# Side-chain choices for a minibinder against a DNA repair methyltransferase

Methylated-DNA--protein-cysteine methyltransferase repairs DNA by moving an alkyl group from a damaged guanine onto one of its own cysteines.

The site considered here combines a loop rich in hydrophobic residues with neighbouring helices that carry both nonpolar and charged side chains. Facing it is a helical minibinder of 94 residues.

Target sequence: MTLSIEVYKKLLKVQKGKVTTYGDLAKAVGLKNGQRVIGMIMKNNPFPVIIPCHRVVKFNGEIGGYAYGEKIKSNMLSKEGITIKDGKILDFDIKKHSF

Starting binder: MAEPKDIIKRLKKGTPEQQLGLLLDMVQSPKKYGISPDEMERFLKSKKFRKYFKELYMSGLKEKGVDEKEFGKHFPKAFKRLSKVLLKQLEKAR

Predicted starting complex, target first:
Amino acid sequence: MTLSIEVYKKLLKVQKGKVTTYGDLAKAVGLKNGQRVIGMIMKNNPFPVIIPCHRVVKFNGEIGGYAYGEKIKSNMLSKEGITIKDGKILDFDIKKHSF
Amino acid sequence: MAEPKDIIKRLKKGTPEQQLGLLLDMVQSPKKYGISPDEMERFLKSKKFRKYFKELYMSGLKEKGVDEKEFGKHFPKAFKRLSKVLLKQLEKAR
Repeated sequence: MTLSIEVYKKLLKVQKGKVTTYGDLAKAVGLKNGQRVIGMIMKNNPFPVIIPCHRVVKFNGEIGGYAYGEKIKSNMLSKEGITIKDGKILDFDIKKHSF
Repeated sequence: MAEPKDIIKRLKKGTPEQQLGLLLDMVQSPKKYGISPDEMERFLKSKKFRKYFKELYMSGLKEKGVDEKEFGKHFPKAFKRLSKVLLKQLEKAR
């Protein structure tokens, strides 16, 4: 099984206005402690706008890094209706996608 | 026999996200869609697939409101990387 395909399929279900975490995405594809692996898969995303790796954030709601810079990630999330203050998502628990 | 044009006809429905999701599922489980692994490989290596994927890529950029000119220049690299991932998955599905 190609792990990146399963990750991309799960991530495509995270709709505009929602986010997921590296840990939740790892768990959704059956990885224990897989956050670092998910991070590498996000970095290598061949289709970054359509496969929404900008919607993958840290477990505590910090938006974290992005292949094209944190400012672009923040802008994309904000345009999708996600309020960010000091690098953290406001109402994070409500904005999280459930797998 | 599933020809590239026939596979594309089935894929060209819905949003770019929906089309990509279906493409990924077809590659992962081609027999579910009445497509042999050999037919799927031929499709993924075809010029018709490259053209279809380029249209999907550009449509997705436009839909998201990003700079088509800036991001569009990365298509050859994006296609090469995606093709590798898809062909690798297909070999595991045989």

All structures and binding effects described here are computed predictions, and none is a laboratory measurement. Each trial makes one replacement in the reference, meaning the best binder so far, and only improvements are carried forward.

## Around the target's Val49 and Lys9

What does V66W do in a loop of the binder? Its predicted effect is negative. The original valine rests against the target's Val49, whereas the tryptophan variant cannot be placed on the target reliably. The large ring may be hard to accommodate, but so uncertain a structure cannot establish the cause.

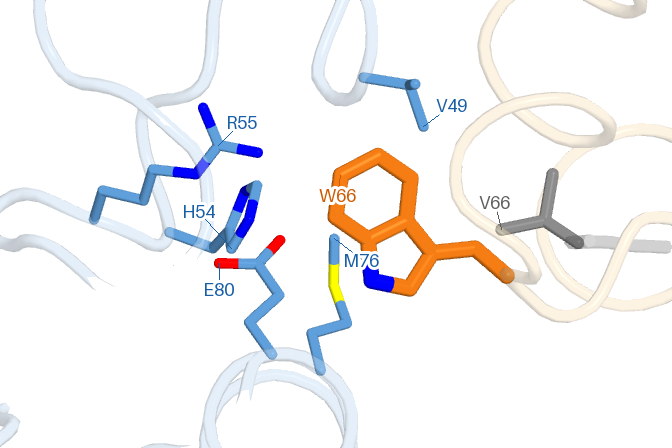
V66W is shown with the old side chain in gray, the new one in orange, and target residues including Val49, His54 and Met76 in blue. Throughout, dashed lines are the polar contacts of just the one model drawn; the text goes by what most predictions agree on, which may be fewer bonds.

How does Q28R fare on the binder's helix 2? The predicted effect is neutral. Glutamine hydrogen-bonds to the target's Glu6 and Lys9. Arginine reaches the target's Met1 and forms a salt bridge with Glu6, but brings a positive charge close to Lys9, so attraction and repulsion may cancel.

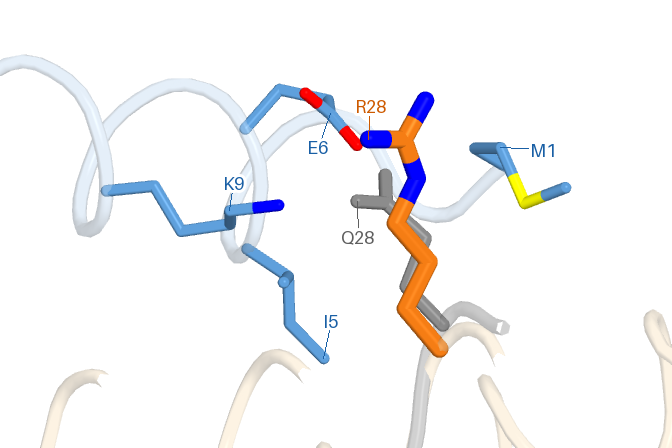
Q28R beside the target's Met1, Ile5, Glu6 and Lys9.

What follows from L61V on helix 4? The predicted effect is positive, and this variant becomes the reference. Leucine packs against the target's Val49, which the shorter valine only grazes. The binder's Phe71 now meets Val49, its Val66 shifts from there to the target's Met76, and its Gly65 backbone hydrogen-bonds to the target's Lys79. A smaller side chain may let its neighbours settle better.

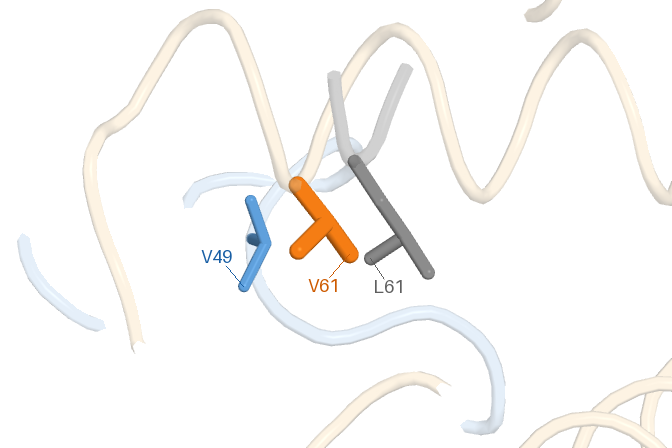
L61V next to the target's Val49.

## The hydrophobic loop and nearby Arg55

Does L20M matter on helix 2? It has a large positive predicted effect and joins the reference. Both side chains contact the target's Leu12, Ile50 and Ile51, but the surroundings change. The binder's Glu17 gains a salt bridge to the target's Arg55, and its Leu24 and Asp25 gain packing against the target's Tyr8 and Lys9, although the Gly65 hydrogen bond goes. Flexible, unbranched methionine plausibly lets the whole helix seat better.

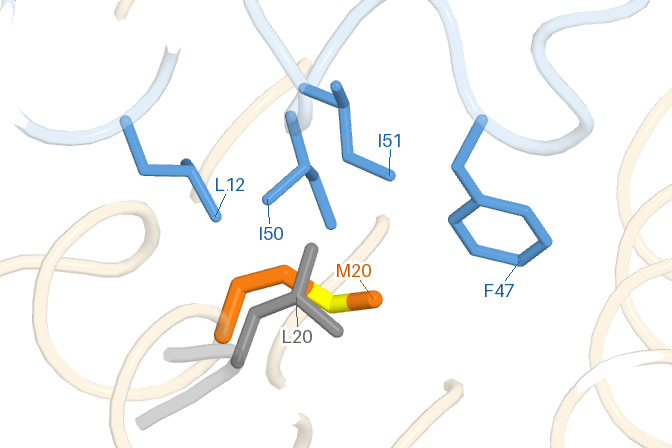
L20M among the target's Leu12, Phe47, Ile50 and Ile51.

What happens with F71V on helix 5? Here the predicted effect is negative. Phenylalanine spans the target's Val49 and Tyr68, while valine keeps only Tyr68. The ring's reach seems to be worth more than the packing that the binder's Arg81 gains against the target's Asn44.

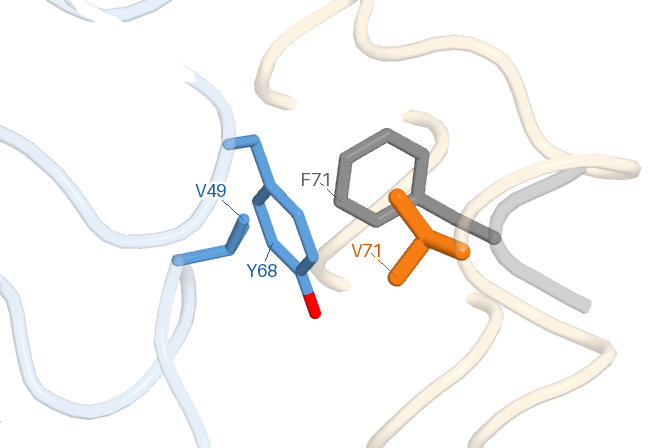
F71V with the target's Val49 and Tyr68.

How does E17D, which keeps the charge on a shorter side chain, compare? Its effect is predicted to be negative. Aspartate retains both the contact with the target's Leu12 and the salt bridge to Arg55. Farther away, the binder's Leu82 leaves the target's Pro46, and its Gln89 loses a hydrogen bond to the target's Thr2 backbone. Holding the bridge with less reach may shift the binder.

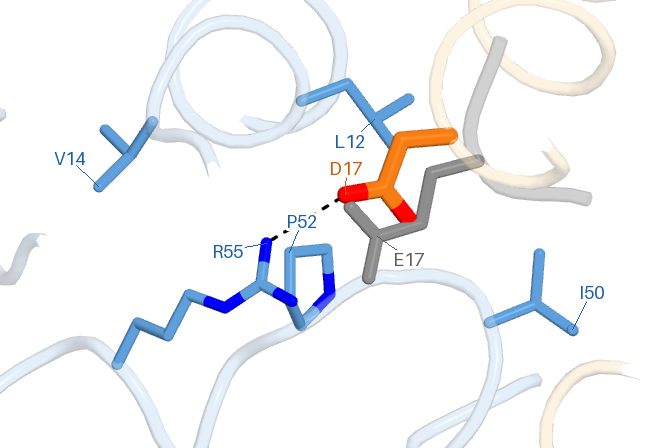
E17D near the target's Leu12, Ile50 and Arg55.

What about K64W on helix 4? The predicted effect comes out negative. Lysine lies against the target's Val49, His54 and Met76, close to the like-charged Arg55. Tryptophan removes that repulsion and trades His54 for the target's Lys79 and Glu80, but the binder's Leu24, Asp25 and Val66 all lose packing. Its bulk may disturb the wider fit.

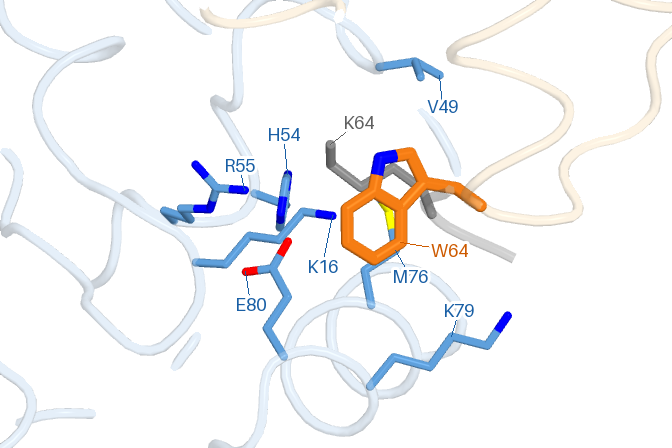
K64W amid target residues including Val49, His54, Met76, Lys79 and Glu80.

## The target's first helix, Phe47 and Ile50

What does V85L change on helix 5? The predicted effect is positive, so the reference now carries Leu85. Valine hardly reaches the target's Ile5, whereas leucine packs against both Ile5 and Tyr8. The extra carbon appears to fill available hydrophobic space without costing contacts elsewhere.

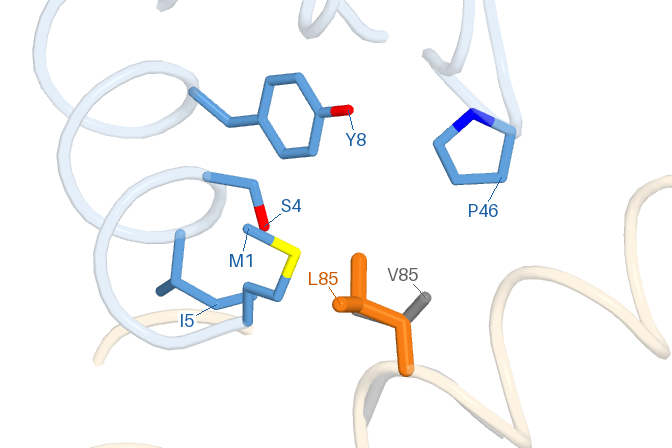
V85L facing target residues including Ile5, Tyr8 and Pro46.

How does the same helix respond to A78I? This replacement has a negative predicted effect. Alanine and isoleucine both touch the target's Phe47. The binder's Tyr57 and Phe71 gain contacts, but its Leu24, Asp25 and Leu56 lose some, suggesting that the branched side chain wedges the binder into a poorer position.

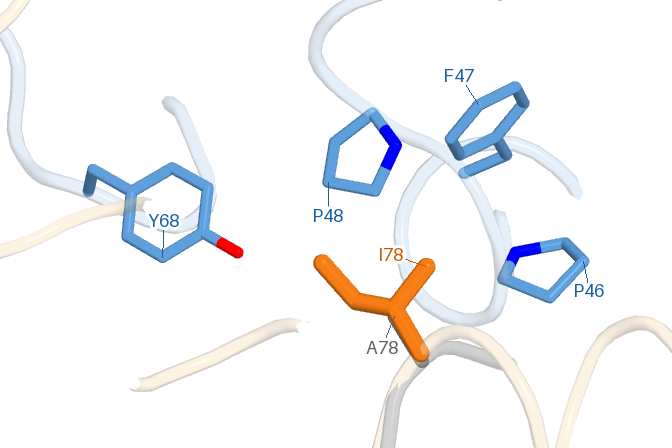
A78I beside the target's Pro46, Phe47, Pro48 and Tyr68.

What comes of adding a hydroxyl with F53Y on helix 4? The predicted effect is negative. Phenylalanine sits against the target's Phe47, while tyrosine contacts Ile50 instead, and the binder's Tyr57 also leaves Phe47. Despite new contacts with the target's Pro48 and Val49, the longer, more polar side chain seems to unsettle this hydrophobic cluster.

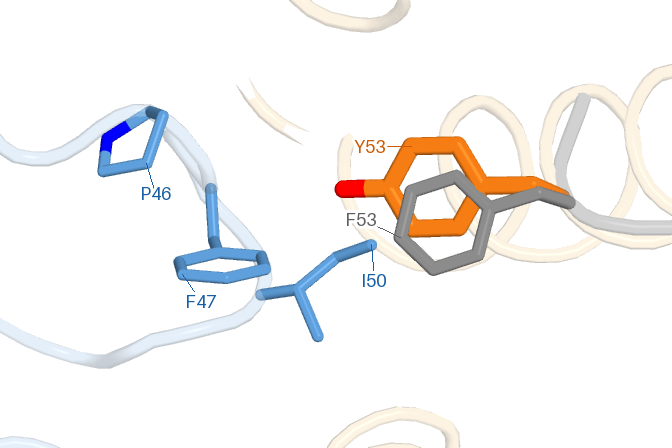
F53Y with the target's Pro46, Phe47 and Ile50.

Where does P16F, early in helix 2, leave the design? The predicted effect is strongly negative. Proline only brushes the target's Ile50, and phenylalanine packs against it, but the binder's Leu56 loses that same partner. Its Lys64 and His74 also part from the target's His54 and Tyr68. The ring may crowd the interface, or proline may help shape the start of the helix.

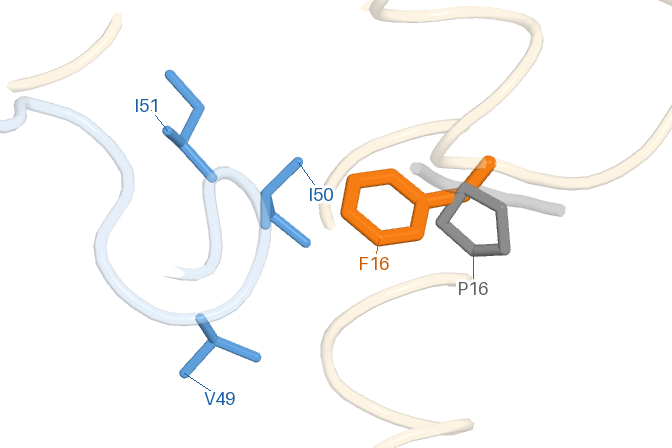
P16F next to the target's Val49, Ile50 and Ile51.

Does K92I make a difference near the binder's C terminus? The prediction is essentially unchanged. Lysine skims the target's Thr2, and isoleucine only skims Met1 and Thr2. This position is probably too peripheral for added hydrophobicity to count.

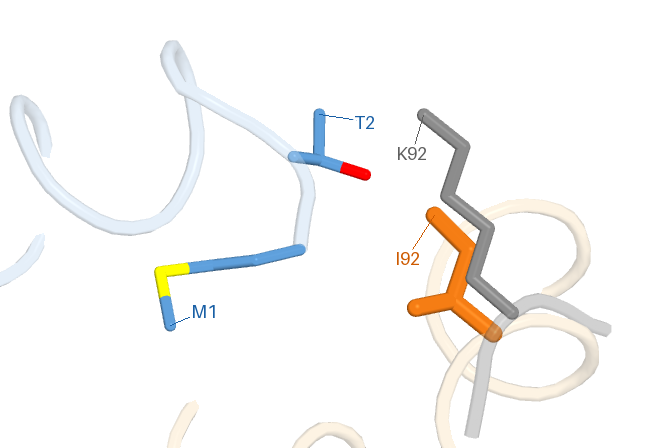
K92I near the target's Met1 and Thr2.

## Across the target's Leu12, Phe47 and Arg55

What if M20L restores leucine in the current reference? The predicted effect is large and negative. Either residue contacts the target's Leu12, Phe47, Ile50 and Ile51. With leucine, however, the binder's Glu17 loses its bridge to the target's Arg55, and its Leu24 loses the target's Tyr8. This mirrors L20M and supports the idea that methionine helps position its neighbours.

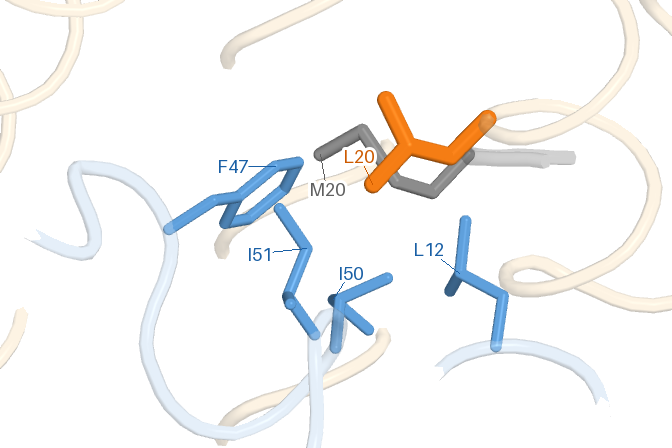
M20L among the target's Leu12, Phe47, Ile50 and Ile51.

How much does F79L on helix 5 alter things? Its predicted effect is neutral, so phenylalanine stays. The ring makes only glancing contact with the target's Phe47, and leucine has no consistent partner. The binder's Phe71 picks up the target's Ile72, but position 79 itself seems to contribute little.

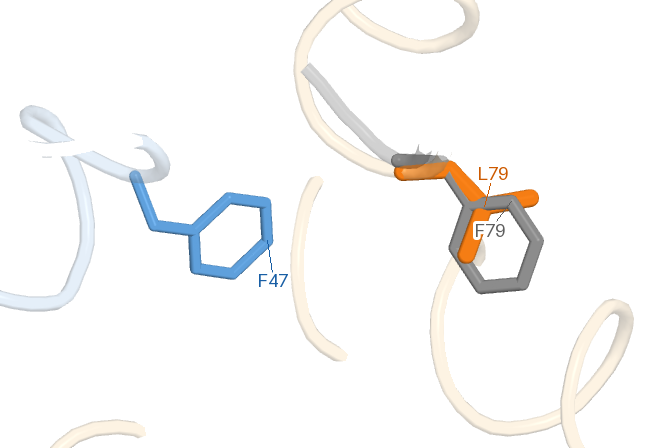
F79L beside the target's Phe47.

What happens when E17Q makes this side chain neutral? A negative effect is predicted. Glutamine still packs against the target's Leu12 and adds hydrogen bonds to the target backbone at Leu12 and Val14, but the salt bridge to Arg55 becomes a hydrogen bond. Together with E17D, this suggests that both charge and length matter.

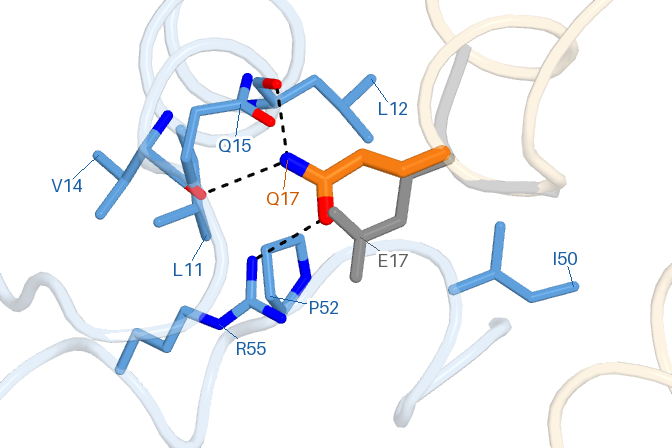
E17Q with target residues including Leu12, Val14 and Arg55.

And what of reversing a charge with K64D? The predicted effect is negative. Aspartate might be expected to suit the target's Arg55, yet it forms no bridge and only grazes the target's Lys79. Lysine's packing against Val49, His54 and Met76 disappears, as do contacts made by the binder's Leu56, Tyr57 and Val61. Given K64W as well, a long, slender side chain seems to fit best.

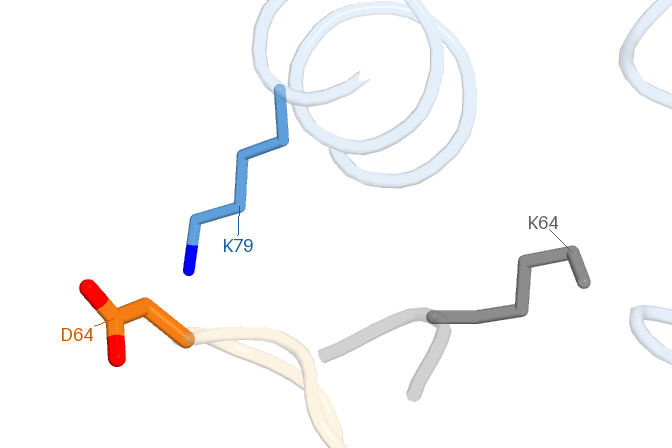
K64D near the target's Lys79, with the old binder laid onto the new pose.

How does F53L play out? The predicted effect is positive, and the replacement enters the reference. Leucine keeps phenylalanine's contact with the target's Phe47, which tyrosine had lost. The binder's Pro16 and Phe71 gain packing against the target's Ile50 and Ile72, and its Arg81 hydrogen-bonds to the target's Asn45 backbone, while its Leu56, Tyr57 and Lys64 give up contacts. A smaller nonpolar residue may allow a better overall fit.

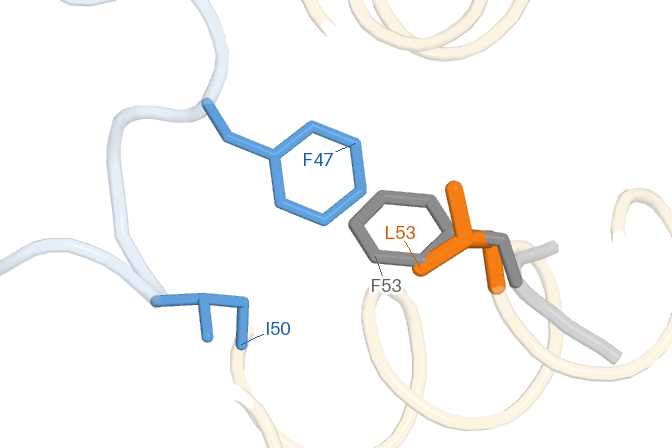
F53L with the target's Phe47 and Ile50.

## The charged pair Glu6 and Lys9 on the target

What does Q28R do in this reference? Its predicted effect is again neutral, and glutamine stays. Arginine exchanges hydrogen bonds to the target's Glu6 and Lys9 for packing against both and a salt bridge to Glu6. Repulsion from Lys9, and lost contact between the binder's Leu24 and the target's Ile5, may offset that gain.

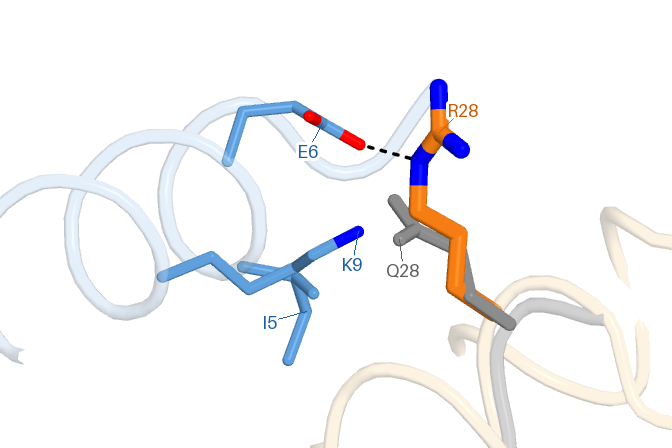
Q28R beside the target's Ile5, Glu6 and Lys9.

## The whole interface

The best design carries L20M, F53L, L61V and V85L. It is predicted to be far better than the start, and its interface is modelled with confidence.

Final binder: MAEPKDIIKRLKKGTPEQQMGLLLDMVQSPKKYGISPDEMERFLKSKKFRKYLKELYMSGVKEKGVDEKEFGKHFPKAFKRLSKLLLKQLEKAR

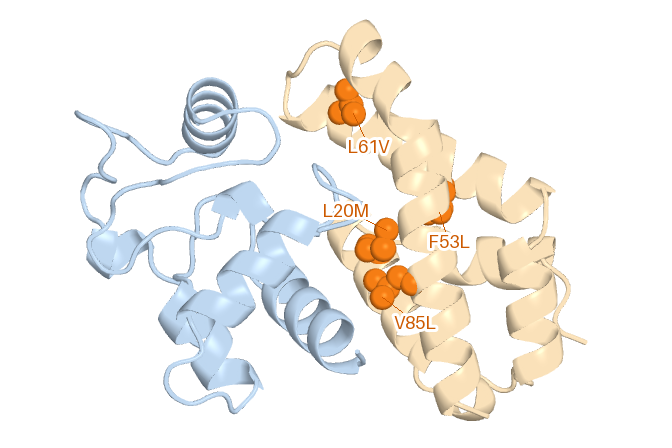
The final complex, with the target in pale blue, the binder in pale orange, and side chains that differ from the start as orange spheres.

The predictions favor well-fitted hydrophobic cover over the target's loop from Pro46 to Ile51. On the binder, that means flexible methionine at 20, leucine at 53, an aromatic ring at 71, and small residues at 61 and 78. Leucine at 85 extends the cover to the target's Ile5 and Tyr8.

Among the binder's polar positions, they favor glutamate at 17 to pair with the target's Arg55, and lysine at 64 for its packing, while glutamine and arginine serve about equally at 28. They disfavor bulky rings at 16, 64 and 66, tyrosine at 53, and shorter side chains at 17, 64 and 71. Against this target, a new local contact is best judged by what happens to the rest of the interface.